# Mutating a nanobody against a secreted Paracoccaceae protein

Target, a secreted Paracoccaceae protein or one domain of it: MRIAALIALVASPALGADDRPLSAEAFAALTTGRTITYSSGGIYYGTEQYLPGRRVIWTFGDYCQEGRWDARDDMICFTYEDDEAPSCWIFRRRADGLAAWDDDDPEGEPLVSTYQSRAPMACGPEVGV

Starting nanobody: QVQLVESGGGLVQAGDSLRLSCAASGRTDSLKMMAWFRQAPGKEREFVAAIKLRSGTTYYADSVRGRFTISKDNAKNTVNLRMNSLKSEDTAIYYCAASLRNLSPGYKHEGVYDYWGQGTQVTVSS

Co-folded model of the target and the binder:
């Protein structure tokens, strides 16, 4: 019920694209509990699982990296284990998903969410043991 | 569709400098990122440095930060690695790699790079 009541299209005057960068709270509301696939220019880019506590698991399609996100200014910044610097993105709401621009290339091709689910991400070779 | 050819390897003494080059040919307009990896005898291949081709943003492994510089030559689709203050532990085969995606995160992981060169040997004698 609460998630269904948060169908932003009914409550929002904005139709389709929204140019406002997402706040930390809005981003969390749209992502936590979901596994979201992103594409760039129509080609698969990667998949991110969003967990409670601003934790994430990312894959480019081969293996998974665990990390966390934080808000900084108008950006959502991701830090993954063994990374030396955060990866920062400007996220915007779209009619049926999210769009994200690399802060290093804000004029470039954005990532666009193409699929999402509540299923956990399948990660790497199953250690299985 | 993309070929990468490394050059500039060789035998040098500790404290010397060396410049490696990686020339990209073929369908290079789709490349987003290039990197150097290295593999020492008996060790796994490890990340050295990377550069985003559009923005020029650079990344370095801790072991080389301050000594190595990655740069690009836009006119020639070439990425260079200037290696200063070389040490014996820098002895390795150096590989150029390229990706169709900006790898931030993930630039340290060899499995996410789409294209690889054949490697060039760097040997640092003490």
């Amino acid at each position: 019920m609460r998630i269904a009541a948060l169908i932003a299209l009914v409550a929002s005057p904005a139709l389709g694209a929204d140019d406002r960068p997402l706040s930390a709270e809005a981003f969390a509301a749209l992502t936590t509990g979901r596994t979201i696939t992103y594409s760039s220019g129509g080609i698969y880019y990667g998949t991110e699982q969003y967990l409670p506590g601003r934790r994430v698991i990312w894959t480019f399609g081969d293996y998974c990296q665990e990390g966390r996100w934080d808000a900084r200014d108008d950006m959502i910044c991701f830090t993954y284990e063994d990374d030396e610097a955060p990866s920062c993105w400007i996220f915007r709401r779209r009619a049926d998903g999210l769009a994200a621009w690399d802060d290093d290339d804000p004029e470039g091709e954005p990532l666009v969410s193409t699929y999402q689910s509540r299923a956990p991400m399948a990660c790497g070779p199953e250690v299985g043991v | 569709q993309v070929q990468l050819v490394e050059s500039g390897g060789g035998l040098v003494q500790a404290g010397d400098s060396l410049r490696l080059s990686c020339a990209a040919s073929g369908r290079t307009d789709s490349l987003k990122m290039m990197a150097w990896f290295r593999q020492a005898p008996g060790k796994e291949r490890e990340f050295v440095a990377a550069i985003k081709l559009r923005s020029g943003t650079t990344y370095y492994a801790d072991s080389v930060r301050g000594r190595f510089t990655i740069s690009k030559d836009n006119a020639k689709n070439t990425v260079n690695l200037r290696m200063n203050s070389l040490k014996s532990e820098d002895t390795a085969i150096y590989y150029c790699a390229a990706s169709l995606r900006n790898l931030s995160p993930g630039y340290k992981h060899e499995g996410v790079y789409d294209y690889w060169g054949q490697g060039t040997q760097v040997t640092v004698s003490s």

The target site combines strands rich in aromatics (Y45, W58, Y80, W89) with loops bearing F60 and Y63, flanked by acids including D62, D102, D104 and D105. The nanobody approaches mainly through CDR2 and CDR3. Numbering is sequential along each chain, and mutations always refer to the binder. All structures and binding changes here come from computer prediction, with no bench measurements.

## L103D and S104G

In CDR3, L103 rests against target F60 and S104 hydrogen-bonds to target S87. The mutant is expected to be a weaker binder than the starting design, which remains the lead. No reliable pose emerges. Placing a carboxylate beside a phenyl ring and removing a hydroxyl could both be costly.

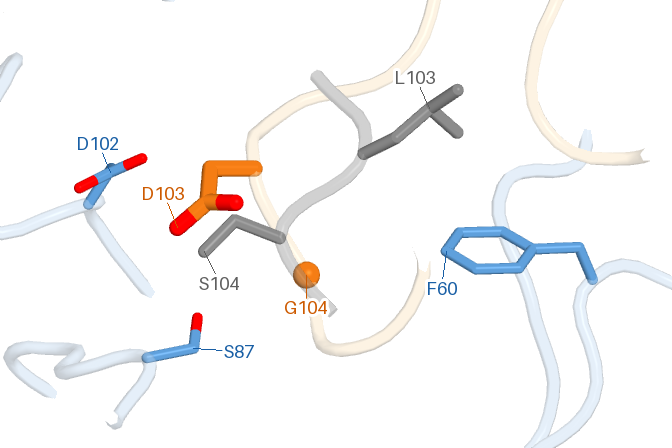
L103D and S104G near target F60, S87 and D102, with old side chains gray, new ones orange and target residues blue. Each close-up shows one of several predicted models, with close polar atoms joined by dashes; the discussion ignores those that don't recur across predictions.

## R54F and P105H

R54 in CDR2 forms a salt bridge with target D105, while P105 in CDR3 lies against target W58 and Y80. Predicted binding is much stronger, and this becomes the current lead. H105 hydrogen-bonds to target W58 and contacts F60, Y80 and D83, and binder Y59, N102 and S104 gain hydrogen bonds. F54 finds no lasting partner, so the likelier source is histidine, whose polar ring suits an aromatic pocket.

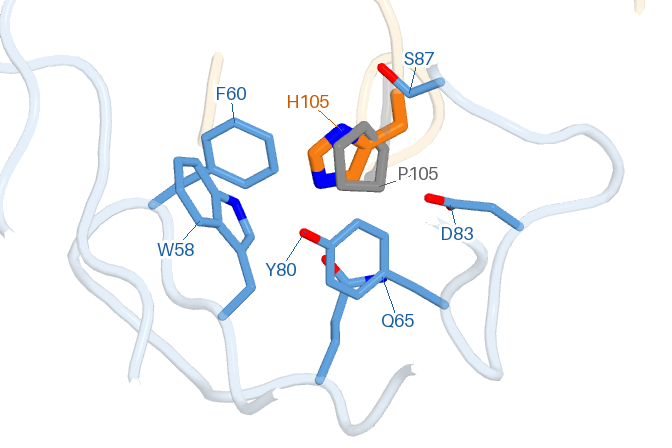
P105H among target W58, F60, Y80 and D83.

## G106H and G111H

These CDR3 glycines sit at the margin of contact, G106 by target F60 and D83, and G111 by target D62. The calculation strongly disfavors the pair, and the binder cannot be placed with confidence. Either ring might crowd the interface or distort the loop.

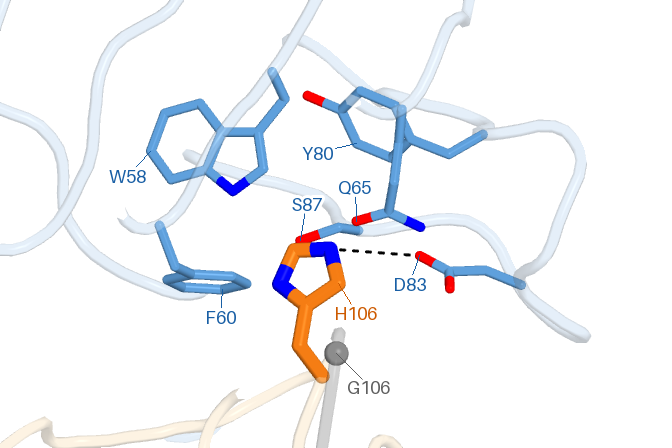
G106H near target W58, F60 and D83.

## Y59F and L100P

Y59 in CDR2 hydrogen-bonds to target D104; L100 in CDR3 has no consistent partner. By the model, this mutant is less likely to bind than the current lead. F59 loses the bond along with the hydroxyl, and P100 only grazes target I43. The lost bond or a stiffened backbone could be responsible.

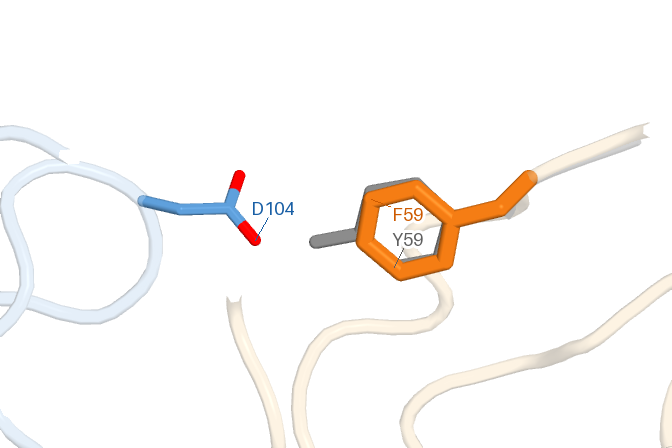
Y59F beside target D104.

## F54R and S55N

In CDR2, F54 is unengaged and S55 leans on target D105. The mutant is superior by the score and takes the lead. The restored R54 bridges to target D105 and lies along E107 and G108, while N55 hydrogen-bonds to the backbone of target D104. A cation and a hydrogen-bond donor both plausibly suit this acidic loop.

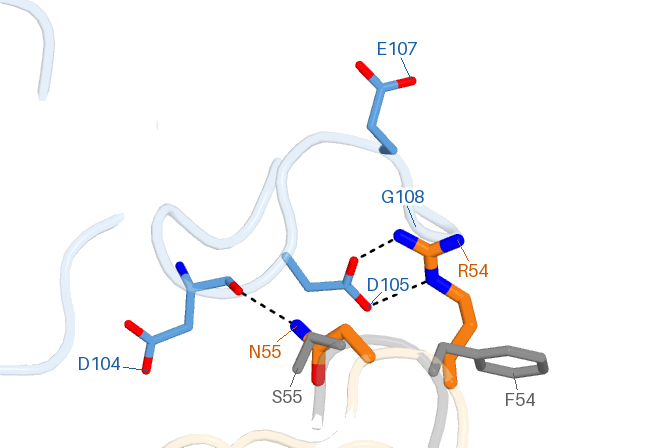
F54R and S55N with target D104, D105, E107 and G108.

## N55S and H105T

N55 bonds to the target D104 backbone, and H105 occupies the pocket around target W58, F60 and Y80. Predicted binding weakens, so both stay. S55 merely touches target D105, and T105 reaches only target D83 and S87. Threonine seems too short for the aromatics, though the lost N55 bond may also count.

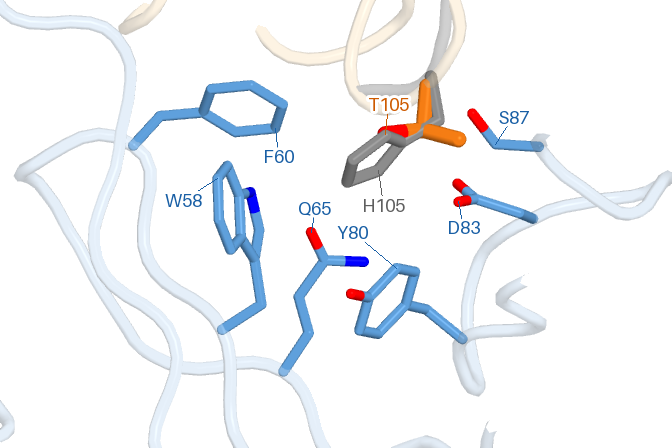
H105T amid target W58, F60, Y80, D83 and S87.

## N55G and Y59L

Both residues face target D104, N55 through its hydrogen bond and Y59 now only glancingly. This pair is disfavored by the calculation. Neither replacement holds a contact, and binder H109 loses its hydrogen bond to target Y63. Stripping polar groups from CDR2 probably loosens its hold on the acidic loop.

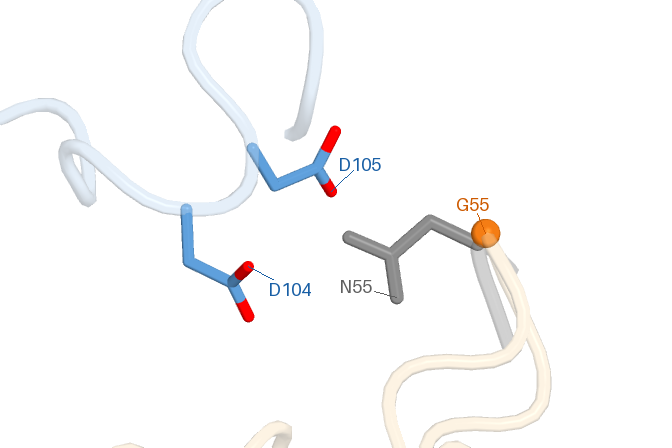
N55G beside target D104 and D105.

## Y59R and G106M

Y59 skims target D104, as G106 does target F60 and D83. The mutant is expected to be a much weaker binder. Yet R59 gains a salt bridge to target D104, and M106 contacts target W58, F60, Y63 and Q65, with a backbone hydrogen bond to D83. Binder H105 loses touch with target D83, hinting that methionine unsettles the loop despite the added contacts.

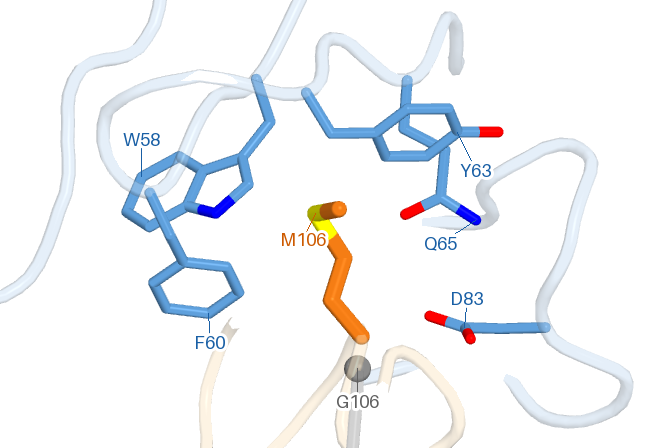
G106M with target W58, F60, Y63, Q65 and D83.

## T57S and G106L

T57 in CDR2 brushes target D104, and G106 lies just within reach of target F60 and D83. By the score, the result is far inferior to the current lead. S57 behaves much like threonine, but L106 presses against target W58 and F60 while binder H105 loses F60 and D83. Bulk at 106 appears to displace its neighbor.

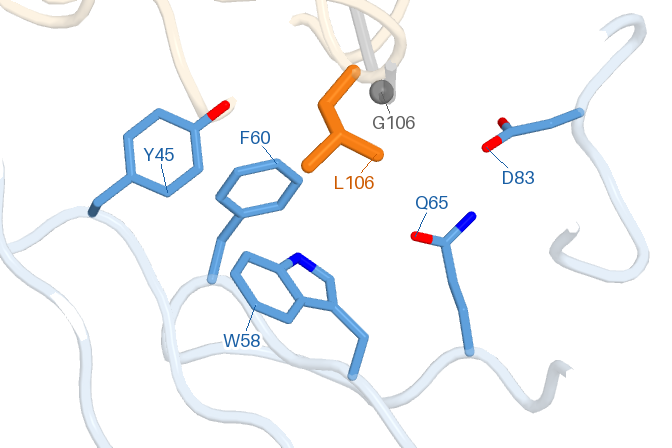
G106L near target W58, F60 and D83.

## K52R and L103A

K52 in CDR2 forms a salt bridge with target D102, and L103 covers target F60. The model makes this mutant less likely to bind. R52 and A103 both keep those partners. Binder S104 trades its bond to target D102 for bonds to Y45 and S87, and binder R54 leaves target G108. These mixed shifts offer no clear explanation, though alanine buries less surface.

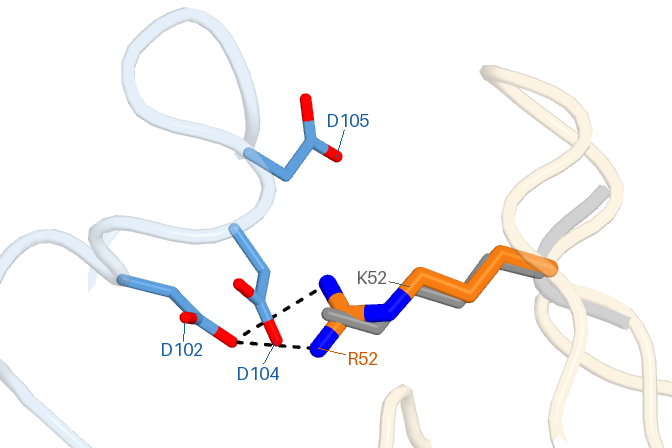
K52R facing target D102, D104 and D105.

## K52D and G106P

K52 pairs with target D102, while G106 sits lightly by target F60 and D83. Predicted binding is far weaker, with no dependable pose. Aspartate would face a like charge, and proline may forbid the backbone shape that glycine allows.

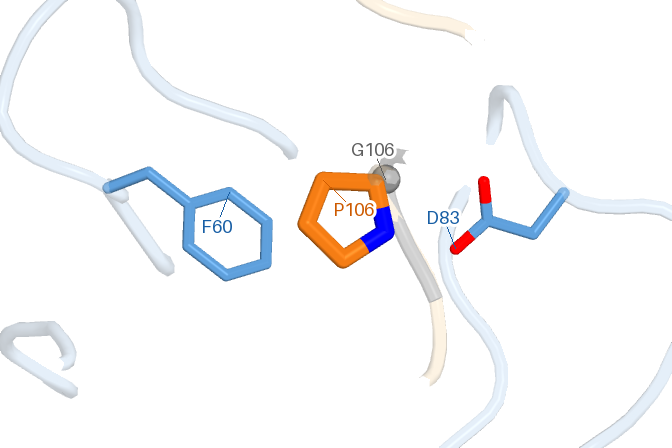
G106P laid onto the earlier design's pose, near target F60 and D83.

## K52A and Y59F

These mutations replace the lysine bridging to target D102 and the tyrosine grazing target D104. The calculation heavily disfavors them. Neither new residue engages the target, and binder S104 also loses its bond to target D102. Leaving that acid without either partner is a plausible cause, though Y59F may contribute.

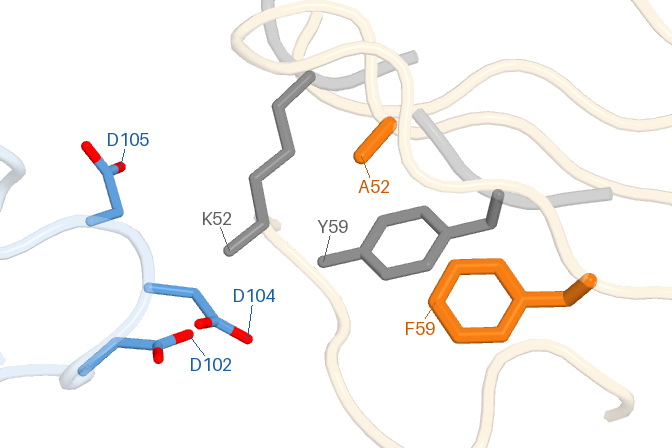
K52A and Y59F opposite target D102, D104 and D105.

## R54K and G106D

R54 bridges to target D105 and lines E107 and G108; G106 borders target F60 and D83. This mutant is much less likely to bind, by the model, and its placement is uncertain. Lysine preserves the charge, so suspicion falls more on D106, which would add bulk and negative charge beside target D83.

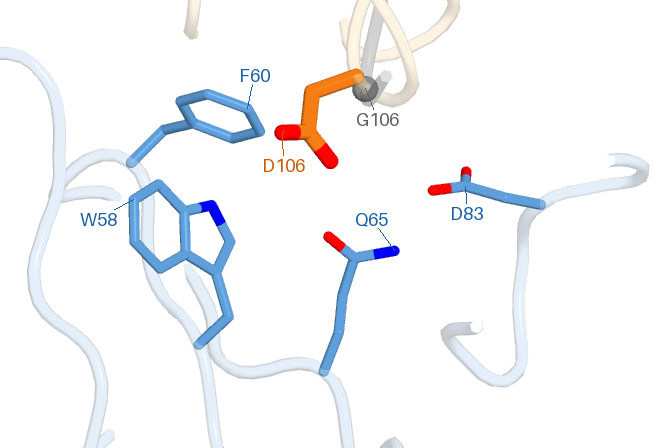
G106D laid onto the earlier design's pose, near target W58, F60, Q65 and D83.

## K52H and S104T

K52 and S104 both engage target D102, by salt bridge and hydrogen bond respectively. Predicted binding is about unchanged, and the current lead stands. H52 hydrogen-bonds to target D105 instead, while T104 keeps the bond to target D102 and adds contact with D104. Gains and losses nearby seem to cancel, suggesting that the lysine's salt bridge can be compensated.

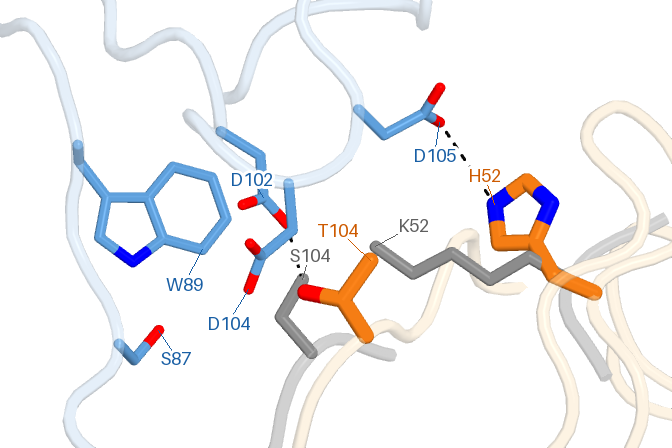
S104T and K52H with target S87, W89, D102, D104 and D105.

## Y59R and H109R

Y59 makes slight contact with target D104, and H109 in CDR3 rests on and hydrogen-bonds to target Y63. The mutant is expected to be a stronger binder and becomes the lead. R59 forms a salt bridge with target D104. R109 bridges to target D62, hydrogen-bonds to Y63 and Q65, and lies against F60 and Y63. Long cations seem to suit both acidic patches, though their contributions cannot be separated. The presence of Y59R here also points to G106M as the earlier liability.

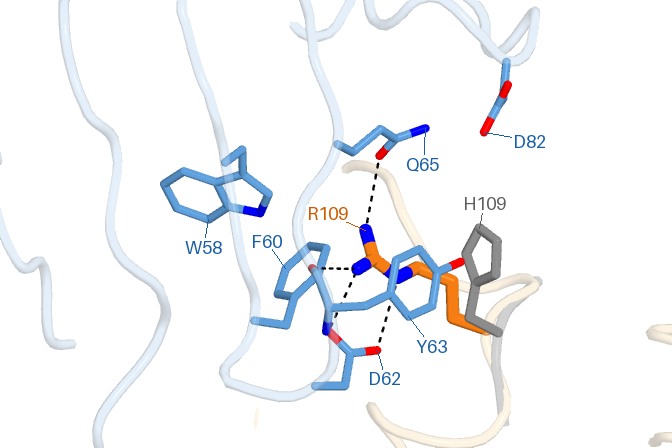
H109R with target F60, D62, Y63 and Q65.

## What the predictions favor

The best design carries S55N, Y59R, P105H and H109R, and its predicted binding is far stronger than the starting nanobody's, with a confidently modelled interface.

Final nanobody: QVQLVESGGGLVQAGDSLRLSCAASGRTDSLKMMAWFRQAPGKEREFVAAIKLRNGTTRYADSVRGRFTISKDNAKNTVNLRMNSLKSEDTAIYYCAASLRNLSHGYKREGVYDYWGQGTQVTVSS

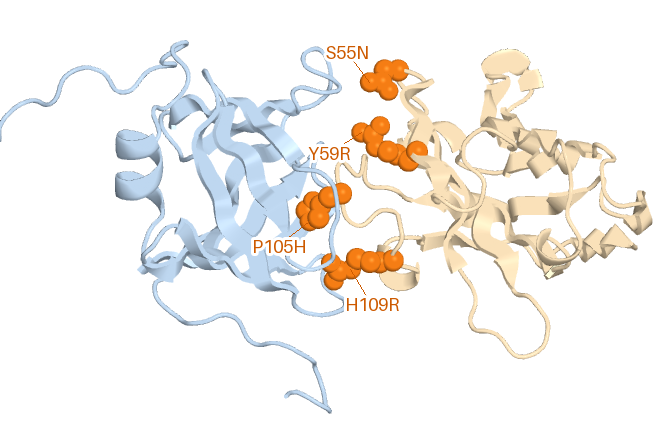
The final complex, with the target pale blue, the binder pale orange and side chains that differ from the start as orange spheres.

The predictions favor cations and hydrogen-bond donors in CDR2, where K52, R54, N55 and R59 meet target D102, D104 and D105. In CDR3, they favor a polar ring at 105 against target W58, F60 and Y80, and arginine at 109, reaching target D62, Y63 and Q65. Binder R101, L103 and V112 supply nonpolar surface around target F60, while R101, N102 and S104 hydrogen-bond to target Y45. A small hydroxyl side chain at 104 also reaches target D102.

They argue against adding acids, removing polar groups from the CDR2 contacts and shrinking 103 or 105. Glycine looks safest at 106, since every mutant replacing it has far weaker predicted binding, even when contacts are added. All mutations come in pairs, so these preferences for single positions remain inferences.